# Substitutions in a minibinder against a Nocardia DUF4254 protein

Target, a DUF4254 domain-containing protein from Nocardia: MATAYAGDNDTIGALPSVSVLLRAFRSSDAPPGDHPVLEAARQLVRCHELRLHAYRDAHAPQVTSARVASCSQTVDGIDRERAVLAERIDIWVADNIAHRAGASLHTETLGAVIDRMAGKWVAAQHAIGLGAATPPLEDVAGSALTGEAHLHWVRLAELADGYQDLIIDIAEHRRRLPVF

Starting binder, 69 residues: MNKKERKKIIKDFDKKYDELLKELRKAKDKDEKKEIFLLQFLQFIELRRNGFSDSFEKYFKEFIKVLKK

A model of the two together, with the target as the first chain:
């Protein structure tokens, strides 16, 4: 393919481009020795998929109180794993991204940014029927029409723009990430 | 960016959009559809980063309609 992606490098500075990150969100298979941020990002997507399944199960017709409690415990475990994964990203950032004291401080850690993107990715996939073999969770019933499903993708595009702007600014020393 | 550059970007997007829509209509399984949708989404992101935002939301709606059929 002729490169509409001529400026779409695998990384910007030390961080993966938004295009590479989104491809990692789609793919369950990591190449050996993949970028640690991408490895954590794939696991965050898996966490959000499992979290969404637990949410659906807890809201199924005729669900028992015992089942709801079990789903709640599953969600708690997943949320702890998400925190561990986000922390792994932030530790990698602390170890690999040079701090520039004159740069503006971004309000979120990179782990938090990627976790939010992974969650929106999963929600957006499910909104259009491409989630893990399940119908959309948001019953597009926030609208009686399919037109609302696209809003998840527009919002993900906004997050993608923010991520790309952030990593460019970091590479050019205009912004710095909070760490620790 | 001048008018000629803007027109070329839109033309290239429209061409790629049409190609991906044709592929989506032919797609047989969910993994194939996911890949096609991702490719279209990446084109949408590129368009937004060139300063073409909200005007292309309509194309994404149409893409979703084909996907759900």
């Amino acid at each position: 393919m002729a490169t509409a992606y001529a400026g779409d490098n695998d990384t910007i500075g030390a961080l993966p481009s938004v295009s590479v990150l989104l491809r990692a969100f789609r793919s369950s298979d990591a190449p050996p020795g993949d970028h640690p941020v991408l490895e954590a990002a794939r696991q965050l997507v898996r966490c959000h998929e499992l979290r969404l399944h637990a949410y659906r199960d807890a809201h199924a017709p005729q669900v028992t109180s015992a089942r709801v409690a079990s789903c709640s415990q599953t969600v708690d475990g997943i949320d702890r794993e998400r925190a561990v994964l986000a922390e792994r990203i932030d530790i990698w950032v602390a170890d690999n991204i040079a701090h520039r004291a004159g740069a503006s401080l971004h309000t979120e850690t990179l782990g938090a940014v990627i976790d939010r993107m992974a969650g929106k990715w999963v929600a957006a996939q499910h909104a259009i029927g491409l989630g893990a073999a399940t119908p959309p969770l948001e019953d597009v019933a926030g609208s009686a029409l399919t037109g609302e499903a696209h809003l998840h993708w527009v919002r993900l595009a906004e997050l993608a723009d923010g991520y790309q702007d952030l990593i460019i600014d970091i590479a050019e020393h205009r912004r710095r990430l909070p760490v620790f | 960016m001048n008018k000629k550059e803007r027109k070329k970007i839109i033309k290239d997007f429209d061409k790629k959009y049409d190609e991906l829509l044709k592929e989506l209509r032919k797609a047989k399984d969910k993994d194939e559809k996911k890949e096609i949708f991702l490719l279209q989404f990446l084109q949408f992101i590129e368009l937004r980063r060139n300063g073409f935002s909200d005007s292309f939301e309509k194309y994404f709606k149409e893409f979703i309609k084909v996907l759900k059929k």

The binder's second and third helices meet a largely helical site. The target presents nonpolar side chains, including Leu22, Ile128, Leu130 and Trp153, along with basic Arg23 and Arg26 and acidic Asp161 and Asp165. All structures and substitution effects are inferred from computer predictions, not measured. Each candidate is built from and compared with the baseline, the best design so far.

## Glu35Trp and Phe37Trp

With Glu35Trp and Phe37Trp, predicted affinity is essentially unchanged. Position 35 trades salt bridges to target Arg23 and Arg26 for packing against Arg26. Trp37 keeps the phenylalanine's contacts with target Ile128 and Trp153 and also reaches Leu130. Neither substitution is retained.

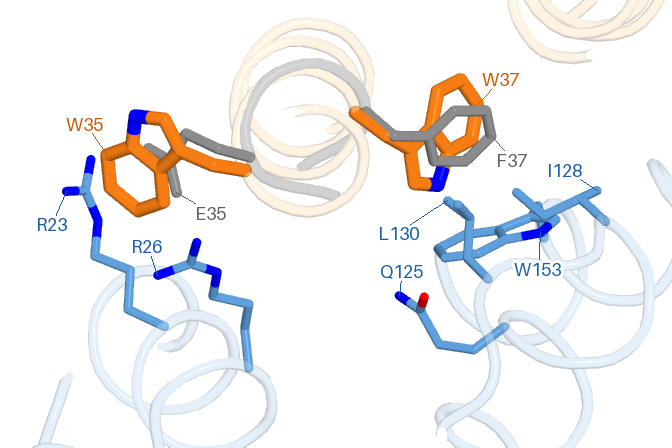
Glu35Trp and Phe37Trp near target Arg23, Arg26, Ile128 and Trp153, with old side chains gray, new ones orange and target residues blue. The close-ups each come from a single predicted structure, whose polar contacts are dashed; only those that persist from model to model count as bonds in the text.

## Leu38Lys and Leu67Lys

Leu38Lys with Leu67Lys is predicted to diminish binding sharply, and no reliable complex emerges. In the baseline, Leu38 nestles among target Leu22, Arg23, Arg26 and Trp121, while Leu67 meets Ile128 and Leu130. Positive charge probably suits these nonpolar contacts poorly, especially beside arginines, but either substitution could be responsible.

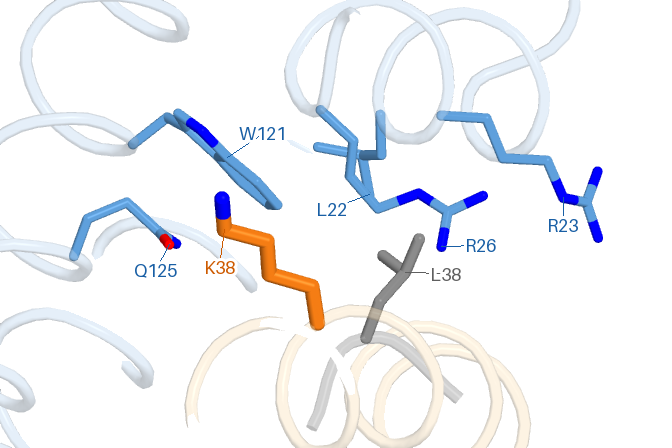
Leu38Lys with target Leu22, Arg23, Arg26 and Trp121.

## Phe37Lys

Phe37Lys alone is strongly disfavored by the calculation, which cannot place the binder with confidence. The lost ring lay against target Ile128 and Trp153, where a lysine would likely shed water without finding a compensating charge.

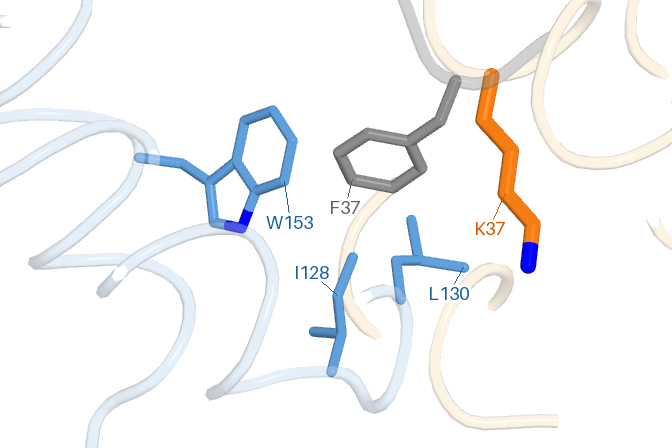
Phe37Lys with target Ile128, Leu130 and Trp153.

## Glu35Trp and Phe41Lys

The candidate carrying Glu35Trp and Phe41Lys is expected to be a much weaker binder, with no dependable docking arrangement. Phe41 normally fills a hydrophobic patch of target Leu22, Trp153, Leu156 and Ala157. Because Trp35 was tolerated alongside Trp37, a buried Lys41 is the likelier cause, though it is not tested alone.

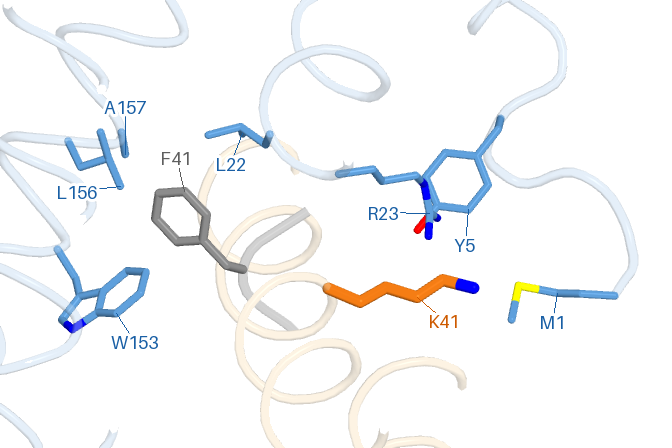
Phe41Lys, overlaid on the baseline pose, with target Leu22, Trp153, Leu156 and Ala157.

## Arg48Glu

Arg48Glu makes the modelled interaction far weaker and leaves the binder's placement uncertain. Arg48 rests against target Ala157 and forms a salt bridge with Asp161. Reversing its charge presumably turns that attraction into repulsion.

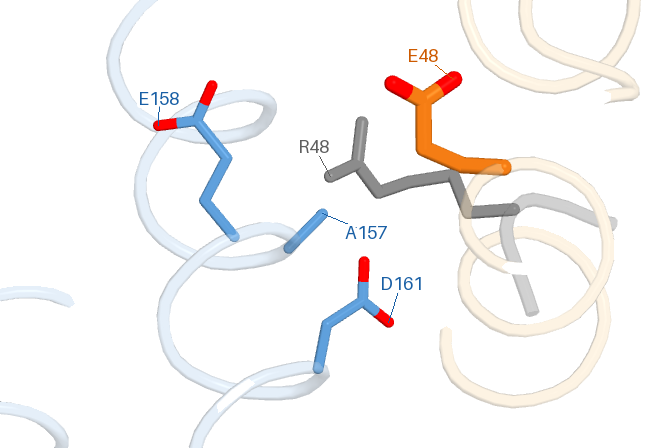
Arg48Glu, superimposed on the baseline pose, with target Ala157, Glu158 and Asp161.

## Lys34Gly

Lys34Gly is predicted to boost binding. Lys34 leaned on target Leu130, whereas glycine only grazes Leu130 and Arg26, and binder Asp31 gains a salt bridge to Arg26. Removing a long, positive side chain may make it easier for that pair to form. Gly34 enters the baseline.

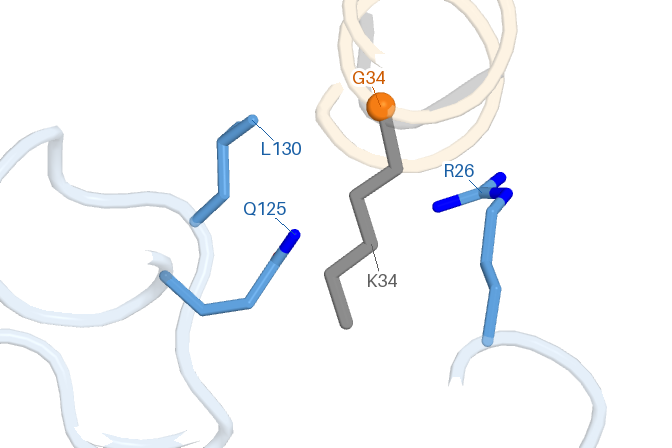
Lys34Gly with target Arg26, Gln125 and Leu130.

## Glu35Trp and Phe37Tyr

Predicted affinity falls steeply with Glu35Trp and Phe37Tyr, and no trustworthy interface is obtained. Tyrosine might bury its hydroxyl unfavorably near target Ile128 and Trp153, where phenylalanine and tryptophan both fit. However, Trp35 also removes a salt-bridging glutamate and now sits beside Gly34, so the cause is unresolved.

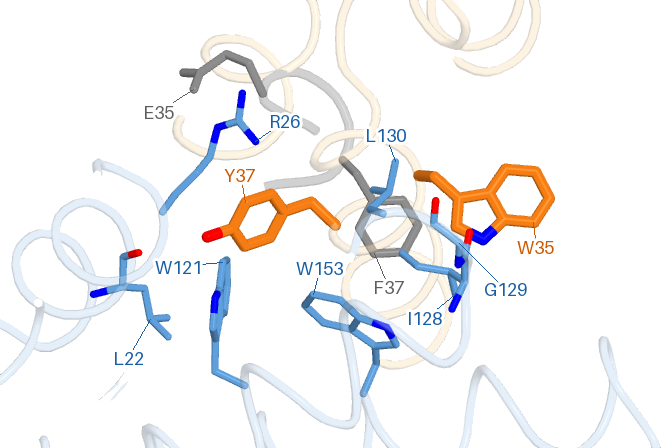
Glu35Trp and Phe37Tyr, overlaid on the baseline pose, with target Arg26, Ile128 and Trp153.

## Arg49His and Ile64Leu

The modelled interaction gets weaker with Arg49His and Ile64Leu. Arg49 forms salt bridges with target Asp161 and Asp165, hydrogen-bonds to the Asp161 backbone and lies along Gln164. The shorter, mostly neutral histidine merely brushes Gln164 and Asp165. Leu64 keeps target Ile128 and His150 but loses Thr146. The missing charge pairs are the more plausible explanation, although the substitutions are not separated.

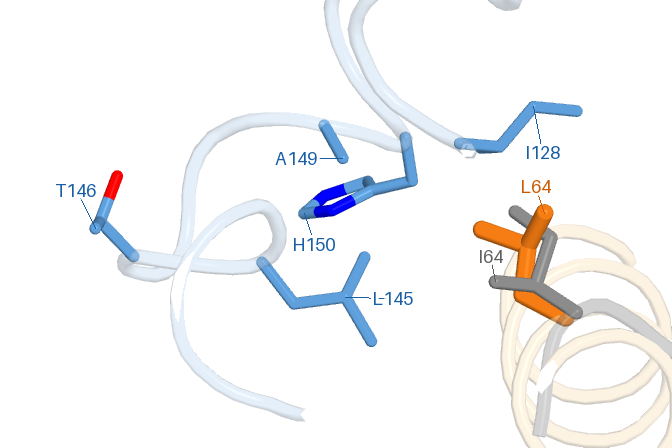
Ile64Leu with target Ile128, Thr146 and His150.

## Ile45Leu and Leu67Ile

Ile45Leu with Leu67Ile is about neutral in the calculation. Leu45 adds target Ala157 to the existing Ala160 contact, and Ile67 still meets Ile128 and Leu130. Elsewhere, binder Phe56 gains packing while Arg49 loses its salt bridge to target Asp161, changes that may offset each other. The baseline stands.

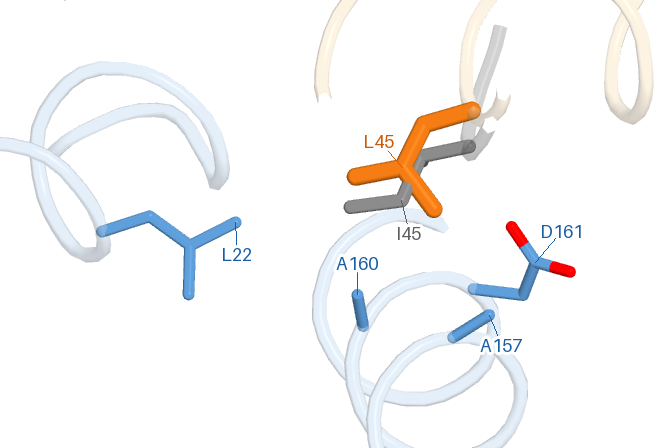
Ile45Leu with target Leu22, Ala157, Ala160 and Asp161.

## Lys30Tyr

Lys30Tyr leaves the modelled interaction about as strong as before. Lysine lay against Leu130 in a target loop, which the tyrosine hardly reaches, suggesting that this contact contributes little. Lys30 stays.

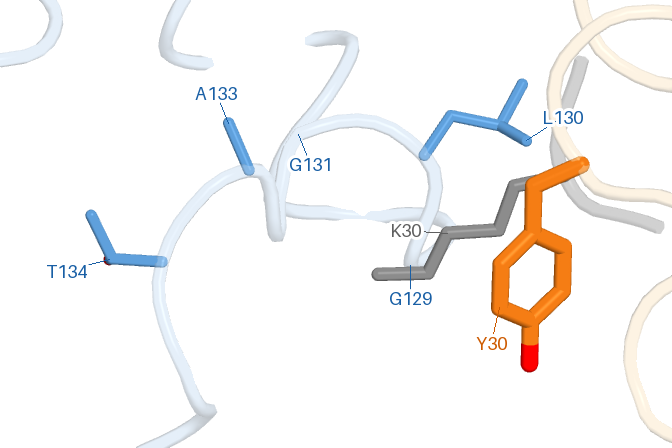
Lys30Tyr with target Gly129, Leu130 and Gly131.

## Ile10Leu and Phe60Leu

Predicted affinity rises with Ile10Leu and Phe60Leu. Position 10, in the first helix, has no persistent target contact with either residue. Leu60 preserves the contact with target Trp153 and adds His150, while binder Phe56 settles against target Val154 and Ala157. The smaller leucine may let the third helix seat better, but its effect is not isolated. Both substitutions are carried forward.

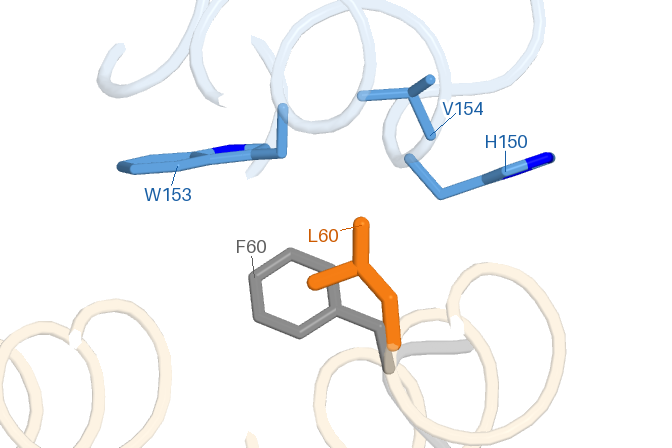
Phe60Leu with target His150, Trp153 and Val154.

## Glu57Lys

Glu57Lys is favored by the calculation. Glutamate touched and hydrogen-bonded to target His150. With lysine, the hydrogen bond involves backbone, and packing extends to Val154. Binder Arg48, Ile64 and Lys65 also gain contacts with target Glu158, Ala149 and Thr146, respectively. Lys57 forms no salt bridge, so the benefit may come from its long hydrocarbon stem. It joins the baseline.

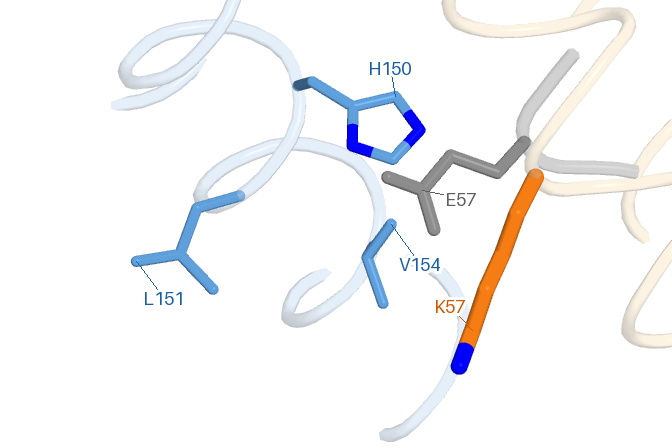
Glu57Lys with target His150, Leu151 and Val154.

## Lys61Trp

Lys61Trp has little effect on predicted affinity. The indole keeps the contact with target His150 and spreads onto Thr146 and Gly147, while binder Lys65 loses its Thr146 contact. The added bulk seems mainly to redistribute packing, and it is not adopted.

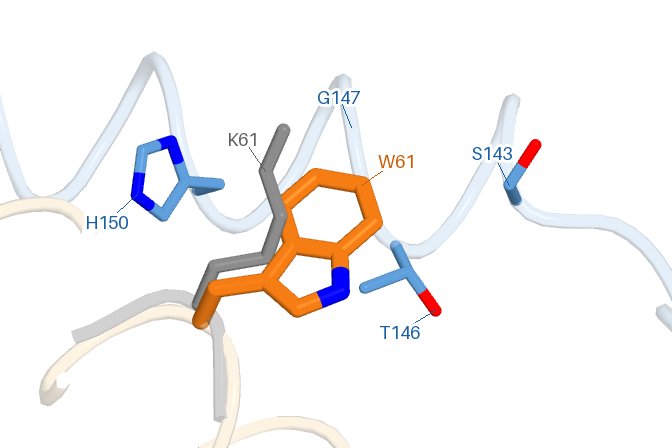
Lys61Trp with target Thr146, Gly147 and His150.

## Leu67Met

The Leu67Met candidate is expected to bind about as well as the baseline. Methionine covers the same target residues, Ile128 and Leu130, consistent with a position that accepts several nonpolar shapes. Leu67 remains.

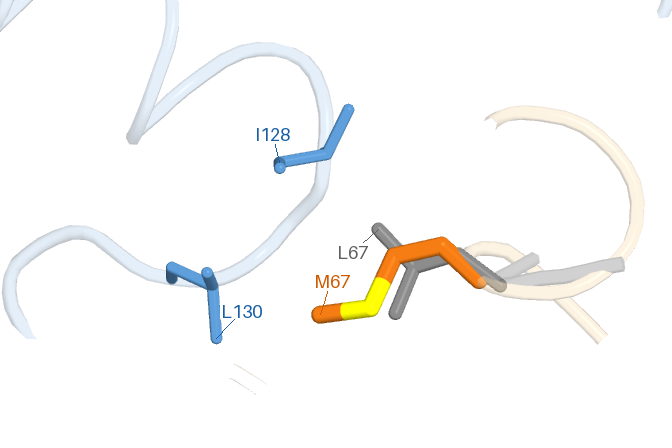
Leu67Met with target Ile128 and Leu130.

## Glu35Leu

With Glu35Leu, predicted affinity holds steady. Packing against target Arg26 replaces the salt bridge to it, and binder Lys57 loses its hold on target His150. A charge at position 35 appears dispensable here, but leucine offers no advantage and is set aside.

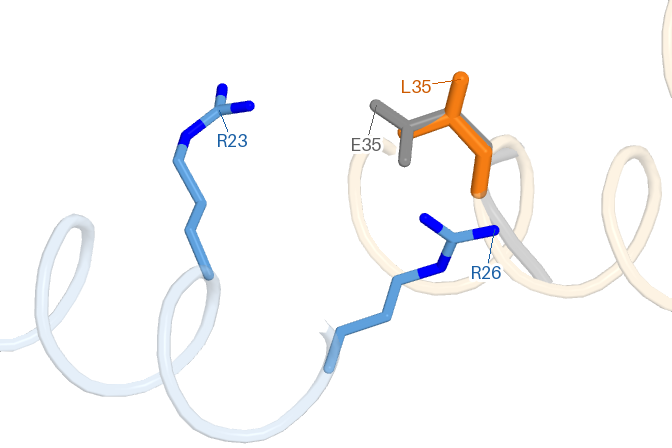
Glu35Leu with target Arg23 and Arg26.

## Final design

The best design combines Ile10Leu, Lys34Gly, Glu57Lys and Phe60Leu. It has a confidently modelled interface and is expected to be a much stronger binder than the starting design.

Final sequence: MNKKERKKILKDFDKKYDELLKELRKAKDKDEKGEIFLLQFLQFIELRRNGFSDSFKKYLKEFIKVLKK

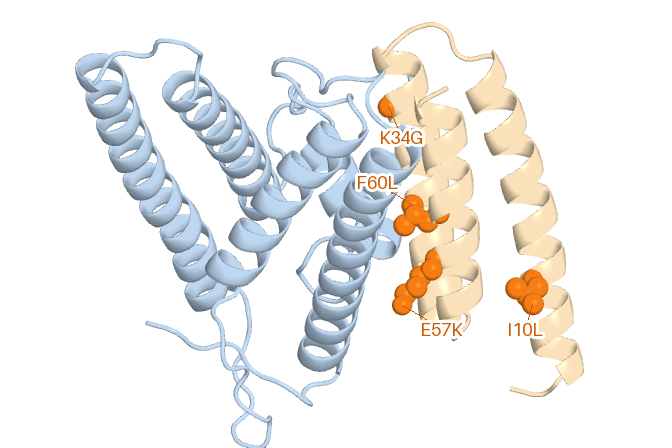
The final complex, with the target pale blue, the binder pale orange and substituted side chains as orange spheres.

## What the target wants from a binder

The predictions favor a hydrophobic center, with binder Phe37, Leu38 and Phe41 covering target Leu22, Trp121, Ile128 and Trp153. Every candidate with lysine at one of these positions is strongly disfavored, although only Phe37Lys is tested alone. Tyrosine at 37 also warrants caution.

Toward target Asp161 and Asp165, the calculation favors arginine at binder position 48 and probably 49, and disfavors an acid at 48. Near target Arg26, it prefers glycine to lysine at 34, with binder Asp31 supplying a salt bridge. Along target His150, Trp153 and Val154, it favors Lys57 and Leu60, the latter tested only with Leu10.

Binder positions 45 and 67 tolerate the similar nonpolar residues tried, while larger aromatic side chains at 30 and 61 bring no predicted gain.